A phenylalanine on one of the target's helices is the landmark of this site on inosine-5'-monophosphate dehydrogenase. Around it lies a largely hydrophobic helical face, which leads on to an arginine-rich loop and a set of strands. The binder was a 63-residue minibinder with two helices joined by a long loop. Every structure and outcome described here was computed, not measured.

Target sequence: MAVKSFQGARAKKTGTKTPQLLVRDIMCQNLILFHPEQSIHEVMQKFVKYRISGGPVVNNAGKLVGVISEADCMKEISDSRYFNMPILDKSVQNFMTDGVDTIDASKSLFEAASLFSNSTRRRYPVMEKGRLVGQLSRKDVVLAALNLKSNTWRS

Starting binder: QEEEDMSDDERLYYPLAKILRKWDRSDGEGGDWRNKEDDEDEIEVKKRALRELKKLRKKRASQ

Here is the predicted structure of the unmutated complex.
């Protein structure tokens, strides 16, 4: 019975028909971006200025090509080449993590929670139709889940 | 396929518990980052989530 809501009798259609939260509904769209040609020096200045520890790397076409983080930079610093000032002049492309895991904006809250539960990351770039459209943090997912639960029984 | 009939609480319990168990062990490994704007919200969200998971655990144990 495709329209069991009209019939209601066979129903184990519980109240699970609440609007499904998607990644695009809960993601952060305030992005601080980096570019492959930027120097590590410029990147570190941005980390300090915006009080962040990393962010997405996009090319001139706006395509996500990686992520650069303090950890990426610190690996190079702990390498003996840090004492050679040319290291700070090297580009993001040389240090960034490529092959970045992302999440699609159309994924559900539950799919996002599953992703974070099997991960050590605090956030992911959010993609829509091959473009970077935001970022999603574990906080965003947990908060959305808490608010969803509150709405379902407090209404 | 099997998740289609589960309530939101059931589908979210274990993923959230795993996220919270790791919460304080994330320290900015490669390919990961944070924004300072989130810090205050993270503290409150974590506290609230821990309280809710504790309630759900007690509820499940009493069945």
């Amino acid at each position: 019975m495709a329209v069991k809501s009209f019939q209601g009798a066979r129903a184990k259609k519980t109240g699970t028909k609440t609007p499904q939260l998607l990644v695009r509904d809960i993601m952060c769209q305030n992005l601080i971006l980096f570019h492959p040609e930027q120097s590590i020096h410029e990147v570190m200045q941005k980390f300090v200025k915006y009080r962040i520890s990393g962010g997405p790397v996009v090319n001139n076409a706006g395509k996500l090509v990686g992520v650069i983080s303090e950890a990426d930079c610190m690996k190079e610093i702990s390498d003996s080449r840090y004492f050679n000032m040319p290291i700070l002049d090297k580009s993001v492309q040389n240090f960034m993590t490529d092959g970045v895991d992302t999440i699609d904006a159309s994924k559900s809250l539950f799919e996002a929670a599953s992703l974070f539960s099997n991960s050590t990351r605090r956030r992911y770039p959010v993609m829509e139709k091959g473009r970077l459209v935001g970022q999603l943090s574990r906080k965003d997912v947990v908060l959305a889940a808490l608010n969803l639960k509150s709405n379902t029984w407090r209404s | 396929q099997e998740e289609e009939d589960m309530s939101d609480d059931e589908r979210l319990y274990y993923p959230l518990a795993k996220i919270l168990r790791k919460w304080d062990r994330s320290d900015g490994e490669g390919g990961d980052w944070r924004n300072k704007e989130d810090d205050e919200d993270e503290i409150e969200v974590k506290k609230r989530a821990l309280r809710e998971l504790k309630k759900l655990r007690k509820k499940r144990a009493s069945q």

In the starting model, the binder's first helix ran from target F110 past A113 toward R138, and its second lay on target K139, V142, L143 and L146. Between them, binder W33 sat against the target's strands. Each trial mutated the working design, meaning the best binder up to that point.

## Trial 1: Positions 8, 49 and 56

The mutations were D8->S, A49->V and L56->Q. D8 had rested on target F110 and A49 on target L146, while L56 only grazed target K149. The variant was a poorer predicted binder and was set aside. V49 added contact with target V142, but S8 kept little hold on F110, and binder W33 and R48 lost hydrogen bonds. Those losses may have outweighed the extra packing.

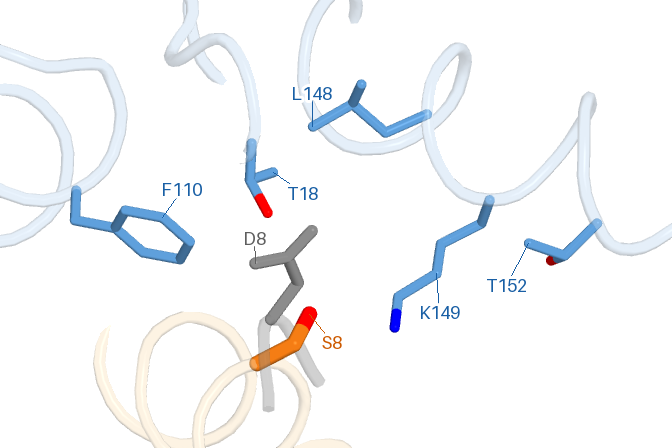
D8->S near target F110 and K149, with the old side chain gray, the new one orange and target residues blue. Each close-up shows one of several predicted models, with close polar atoms joined by dashes; the text goes by what most predictions agree on, which may be fewer bonds.

## Trial 2: Positions 16, 38 and 45

L16->V and V45->L altered residues that both touched target V142, and D38->F replaced a salt-bridge partner of target R123 and K139. Predicted affinity fell, so the starting design stayed. The binder shifted, with F38 against target R51, I52 and S53 and neither V16 nor L45 in steady contact. Hydrophobic character alone was apparently not enough to keep the helices seated.

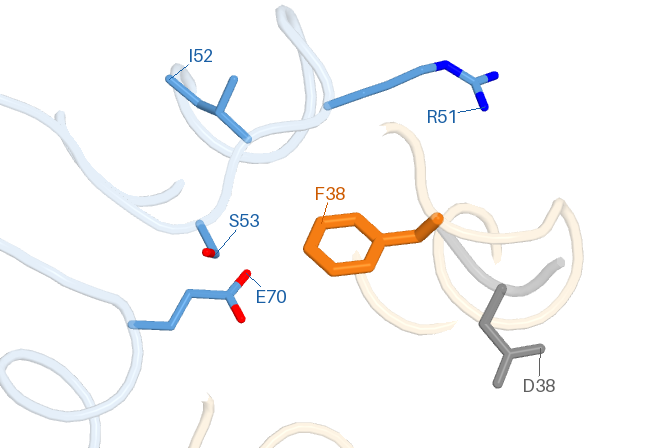
D38->F beside target R51, I52 and S53, with the old binder superposed.

## Trial 3: Positions 25 and 37

R25->Q and E37->P changed residues with no lasting target contact. The pair was predicted to be advantageous and entered the working design. Q25 brushed target T120 and P37 lay against target R51. Binder D39 and E40 gained salt bridges to target R123 and R51, although D38 lost its bridge to K139. Proline may have stiffened the loop, and removing an arginine may have suited the basic surface, but the effects were not separated.

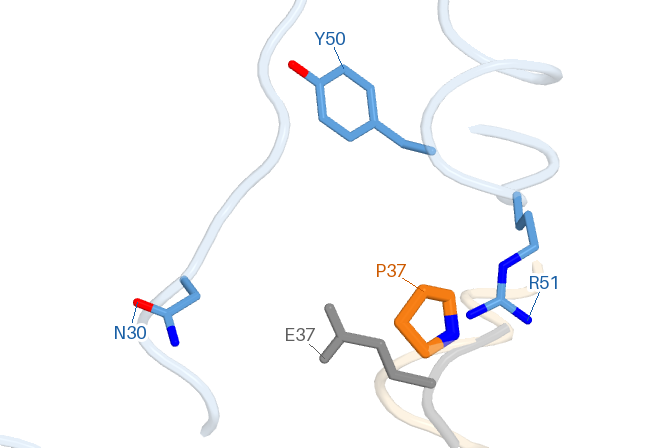
E37->P with target N30, Y50 and R51.

## Trial 4: Positions 16, 40 and 45

This trial combined L16->F, E40->Q and V45->F. L16 had touched target V142 and A145, E40 had paired with target R51, and V45 had sat on target K139, V142 and L143. The variant scored far below the working design. Both rings still reached V142, but Q40 lost the salt bridge and binder G31 lost backbone hydrogen bonds. Crowding around V142 could have disturbed the wider fit.

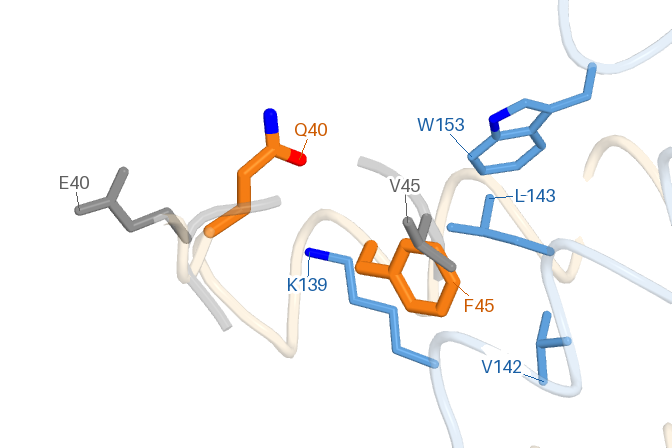
V45->F and E40->Q near target K139, V142 and L143, with the old binder superposed.

## Trial 5: Positions 25, 32 and 48

Q25->A, D32->L and R48->E came next. Q25 had skimmed target T120, D32 had formed a salt bridge and a hydrogen bond with target R122, and R48 had lain on target L146 while bonding to N147. The set was predicted to be damaging and was dropped. A25 lost contact, E48 kept only L146, and L32 merely grazed target S69. Removing an acid from beside the arginine loop was a plausible cost.

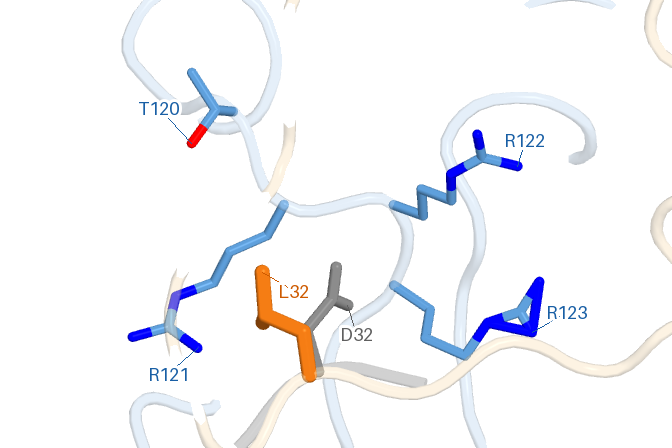
D32->L beside target T120, R121, R122 and R123.

## Trial 6: Positions 40 and 42

E40->P and E42->D replaced acids paired with target R51 and R138, respectively. The result scored below the working design. The shorter D42 bridged to target K139 instead, while P40 made no steady contact and binder P37 left R51. Proline cannot form a salt bridge and may also have unsettled the beginning of the second helix.

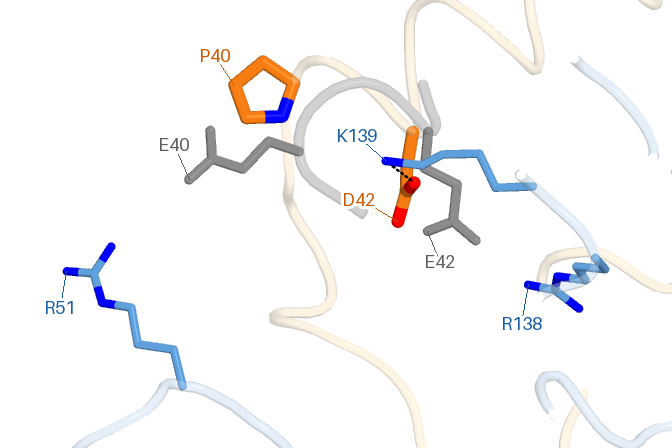
E42->D and E40->P with target R51, R138 and K139.

## Trial 7: Positions 12, 18 and 42

L12->Q and K18->R were made together with E42->D. L12 had covered target L109, F110 and A145, K18 had touched target S117 and bonded to N118, and E42 had paired with target R138. Predicted affinity rose, and all three were kept.

The binder settled in a new position. Q12 hydrogen-bonded to the backbone of target A145 and L146, R18 touched target S114 and bonded to S117, and D42 only brushed target K139. Binder M6 now met target F110, and D9 paired with target K149. Glutamine's amide can satisfy exposed backbone groups near a helix end, which leucine cannot, and may have helped set this arrangement.

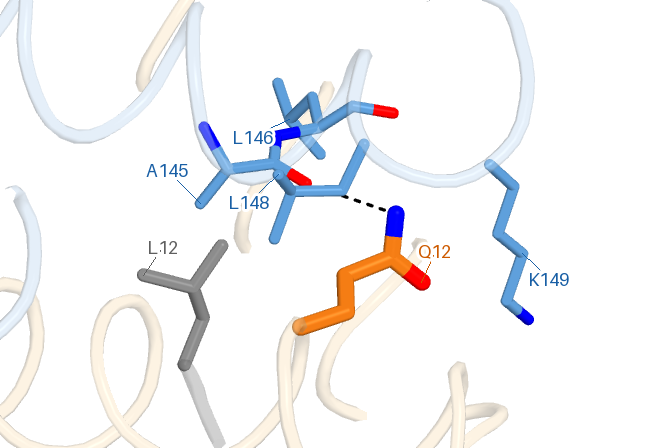
L12->Q against target A145, L146, L148 and K149, with the old binder superposed.

## Trial 8: Positions 26 and 48

The mutations were S26->I and R48->E. S26 had touched target T120 and hydrogen-bonded to R122 and R138, while R48 had contacted target L146 and N147. This was a better predicted binder and became the working design. I26 nestled against T120 and R122, with a backbone hydrogen bond to the latter, and E48 stayed on L146. Binder D32 and N35 gained bonds to target R121. Isoleucine probably suited the nonpolar parts of the threonine and arginine, though the charge reversal, also present in trial 5, may have contributed.

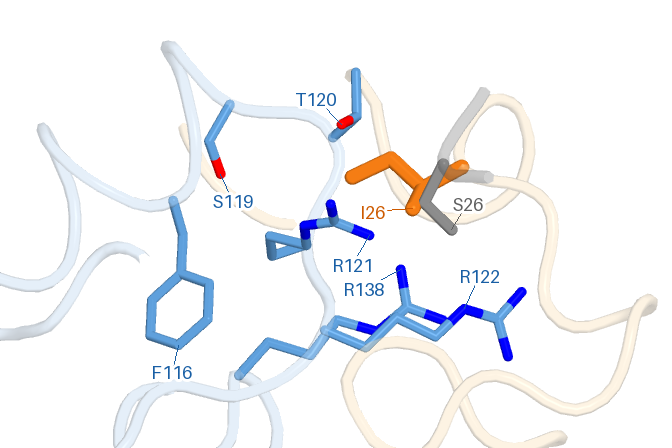
S26->I among target T120, R121, R122 and R138.

## Trial 9: Positions 9 and 19

D9->L replaced the salt-bridge partner of target K149, and I19->T changed a residue set among target A113, F116, V141 and V142. Predicted affinity fell sharply, and neither was kept. L9 found no steady partner, while T19 touched target R138, V141 and V142 but no longer A113 or F116. The variant likely paid for both a lost charge pair and a less well filled hydrophobic patch.

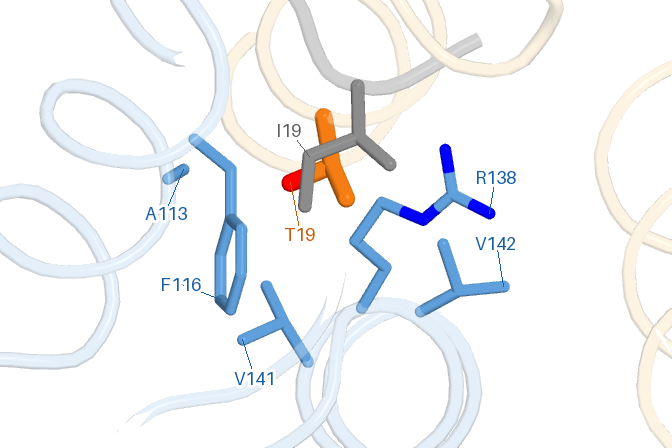
I19->T among target A113, F116, R138, V141 and V142.

## Trial 10: Positions 32, 44 and 45

D32->Q, E44->L and V45->M were tried together. D32 had paired with target R121, E44 had no stable partner, and V45 had rested on target K139, V142 and L143. The combination was predicted to be severely damaging. No reliable bound structure emerged, so there were no new contacts to explain the result.

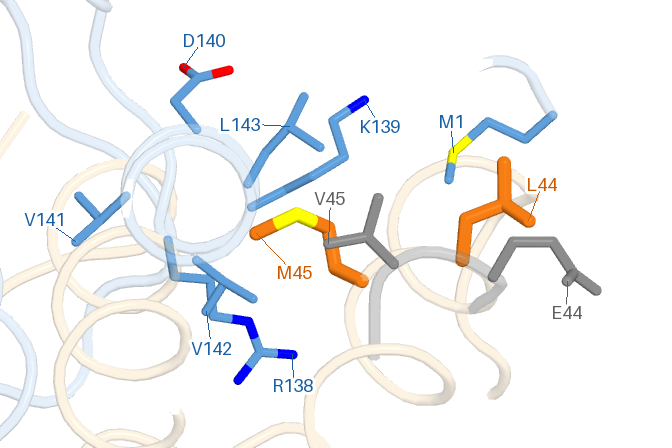
V45->M and E44->L superposed on the earlier pose, near target K139, V142 and L143.

## Trial 11: Positions 3 and 45

E3->Y changed a residue that hydrogen-bonded to target S108 and touched F110, and V45->P changed the valine on target K139, V142 and L143. The variant was a much poorer predicted binder and could not be placed with confidence. Proline within a helix removes a backbone hydrogen bond, making it a likely cause, though the tyrosine was not tested alone.

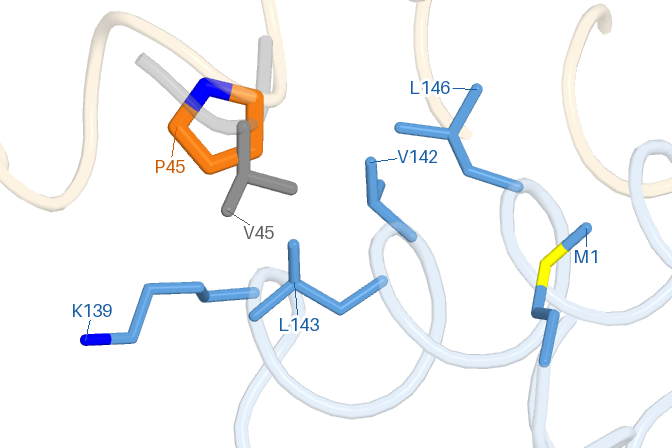
V45->P with target K139, V142, L143 and L146.

## Trial 12: Positions 11 and 22

R11->K and K22->R exchanged one basic residue for another. R11 had lightly touched target T18 and L148, and K22 had bonded to the backbone of target S117. The swaps were predicted to be tolerated, with no clear gain, and were not carried forward. K11 reached target F110 and R22 added a bond to the backbone of target S119, but binder D32 lost its salt bridge. Gains and losses may have cancelled.

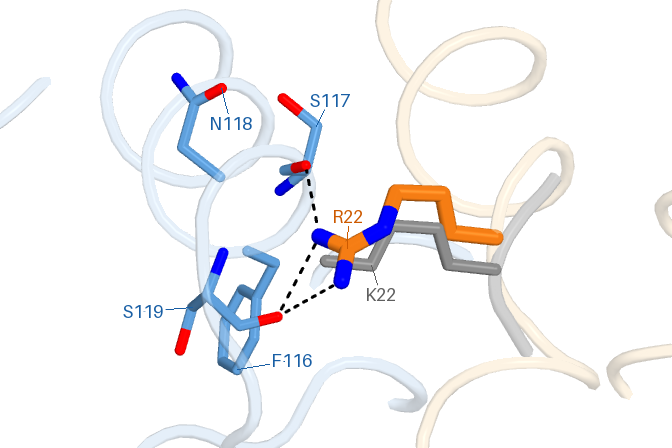
K22->R beside target F116, S117, N118 and S119.

## Trial 13: Positions 15, 23 and 45

This trial made P15->I, W23->D and V45->T. P15 had sat on target L109 and A145, W23 against target R138, and V45 on target K139, V142 and L143. It scored far below the working design. In a shifted pose, I15 added target F110 and A113, D23 paired with target R122, and T45 kept V142 and L143. Binder L16, however, left target V142 and L146. The new salt bridge seemed poor compensation for the lost packing.

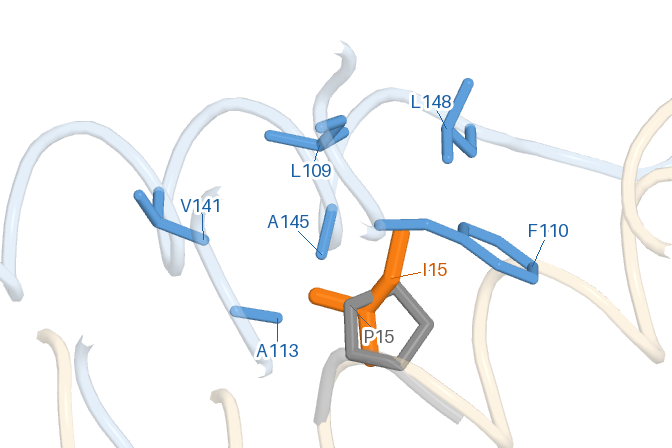
P15->I among target L109, F110, A113 and A145.

## Trial 14: Positions 34 and 35

R34->D and N35->D placed acids facing the target's arginine loop. R34 had made backbone-to-backbone hydrogen bonds with target R122 and R123, despite lying near the like charge of R121. N35 had bonded to target T120 and R121. Predicted affinity dropped steeply, and the pair was discarded. D34 formed a salt bridge with R123, but the backbone pairing vanished, D35 only skimmed target S53, and binder I26 lost its contacts. Loop geometry apparently mattered more than added opposite charge.

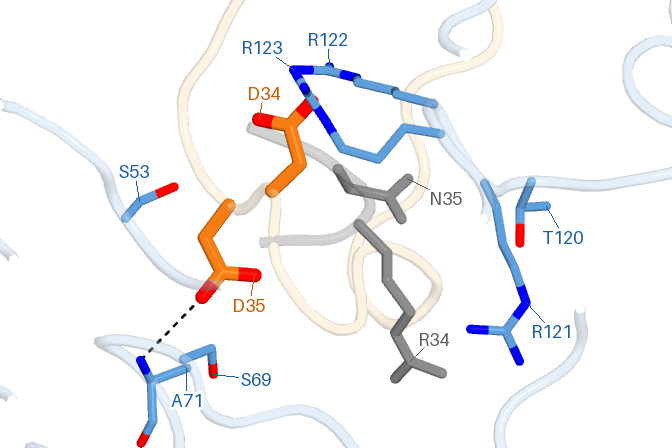
R34->D and N35->D with target T120, R121, R122 and R123.

## Trial 15: Positions 18 and 32

R18->P replaced a residue that lay on target F110 and bonded to S114, and D32->L replaced the partner of target R121. The variant was a far poorer predicted binder, with no dependable model of the complex. A proline in the first helix and the loss of the acid could each have been responsible.

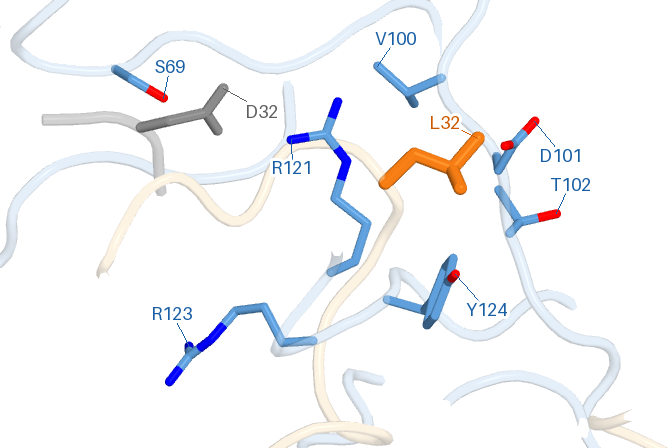
D32->L superposed on the earlier pose, near target S69, R121 and R123.

## Trial 16: Positions 9 and 26

D9->N changed the acid paired with target K149, and I26->P changed the residue lying on target T120 and R122. The mutations were predicted to be damaging and were not adopted. N9 kept a hydrogen bond to K149, without the charge pairing, and P26 only grazed T120. Binder G31, D32 and N35 also lost bonds, suggesting that proline had reshaped the loop.

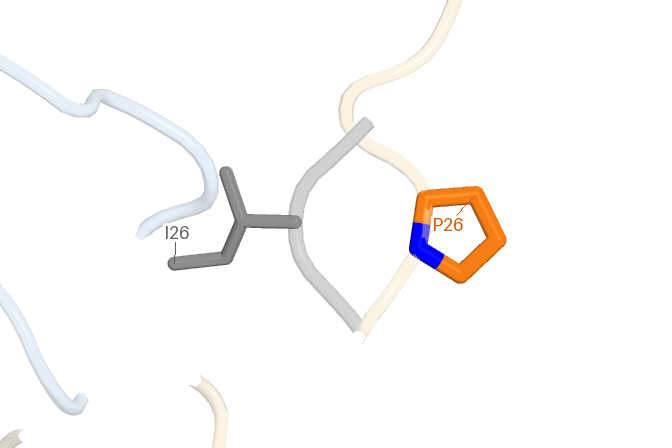
I26->P, with the old binder superposed on the new pose.

## The final design

The best design came from trial 8 and carried L12->Q, K18->R, R25->Q, S26->I, E37->P, E42->D and R48->E. It was a far better predicted binder than the start, with a confidently modelled interface.

Final binder: QEEEDMSDDERQYYPLARILRKWDQIDGEGGDWRNKPDDEDDIEVKKEALRELKKLRKKRASQ

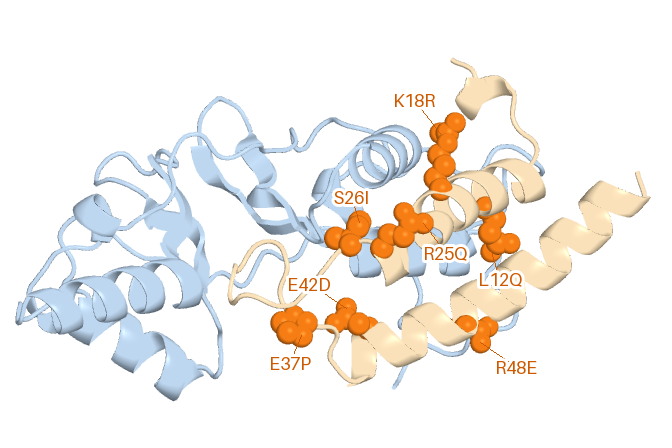
The final complex, with the target pale blue, the binder pale orange and side chains that differ from the start shown as orange spheres.

## What the predictions favor

Mutations always came in groups, so preferences at single positions remain inferences. On the target's helical face, the predictions favored aliphatic side chains of matched size: binder L16 on target V142, A145 and L146, I19 on A113, F116 and V141, and V45 on K139, V142 and L143. Every variant that replaced one of these scored lower, whether the replacement was bulkier, smaller or more polar.

Binder E3, M6, Y14 and R18 covered target F110. The edges of the face favored polar partners: an acid at binder position 9 for target K149, glutamine at 12 for the backbone of A145 and L146, and lysine or arginine at 22 for the backbone of S117.

The target's arginines favored packing and hydrogen bonds as well as charge. Binder W23 lay on target R138, I26 on T120 and R122, and R34 and N35 bonded along T120 to R123. Binder D32 and D38 supplied salt bridges, and every variant lacking the acid at 32 scored lower. Binder W33 packed broadly on the target's strands, including P56, V67 and P125, though it was never mutated.

The predictions argued against new prolines within the helices or at position 26, against extra bulk over target V142, and against trading established packing or backbone bonds for another salt bridge.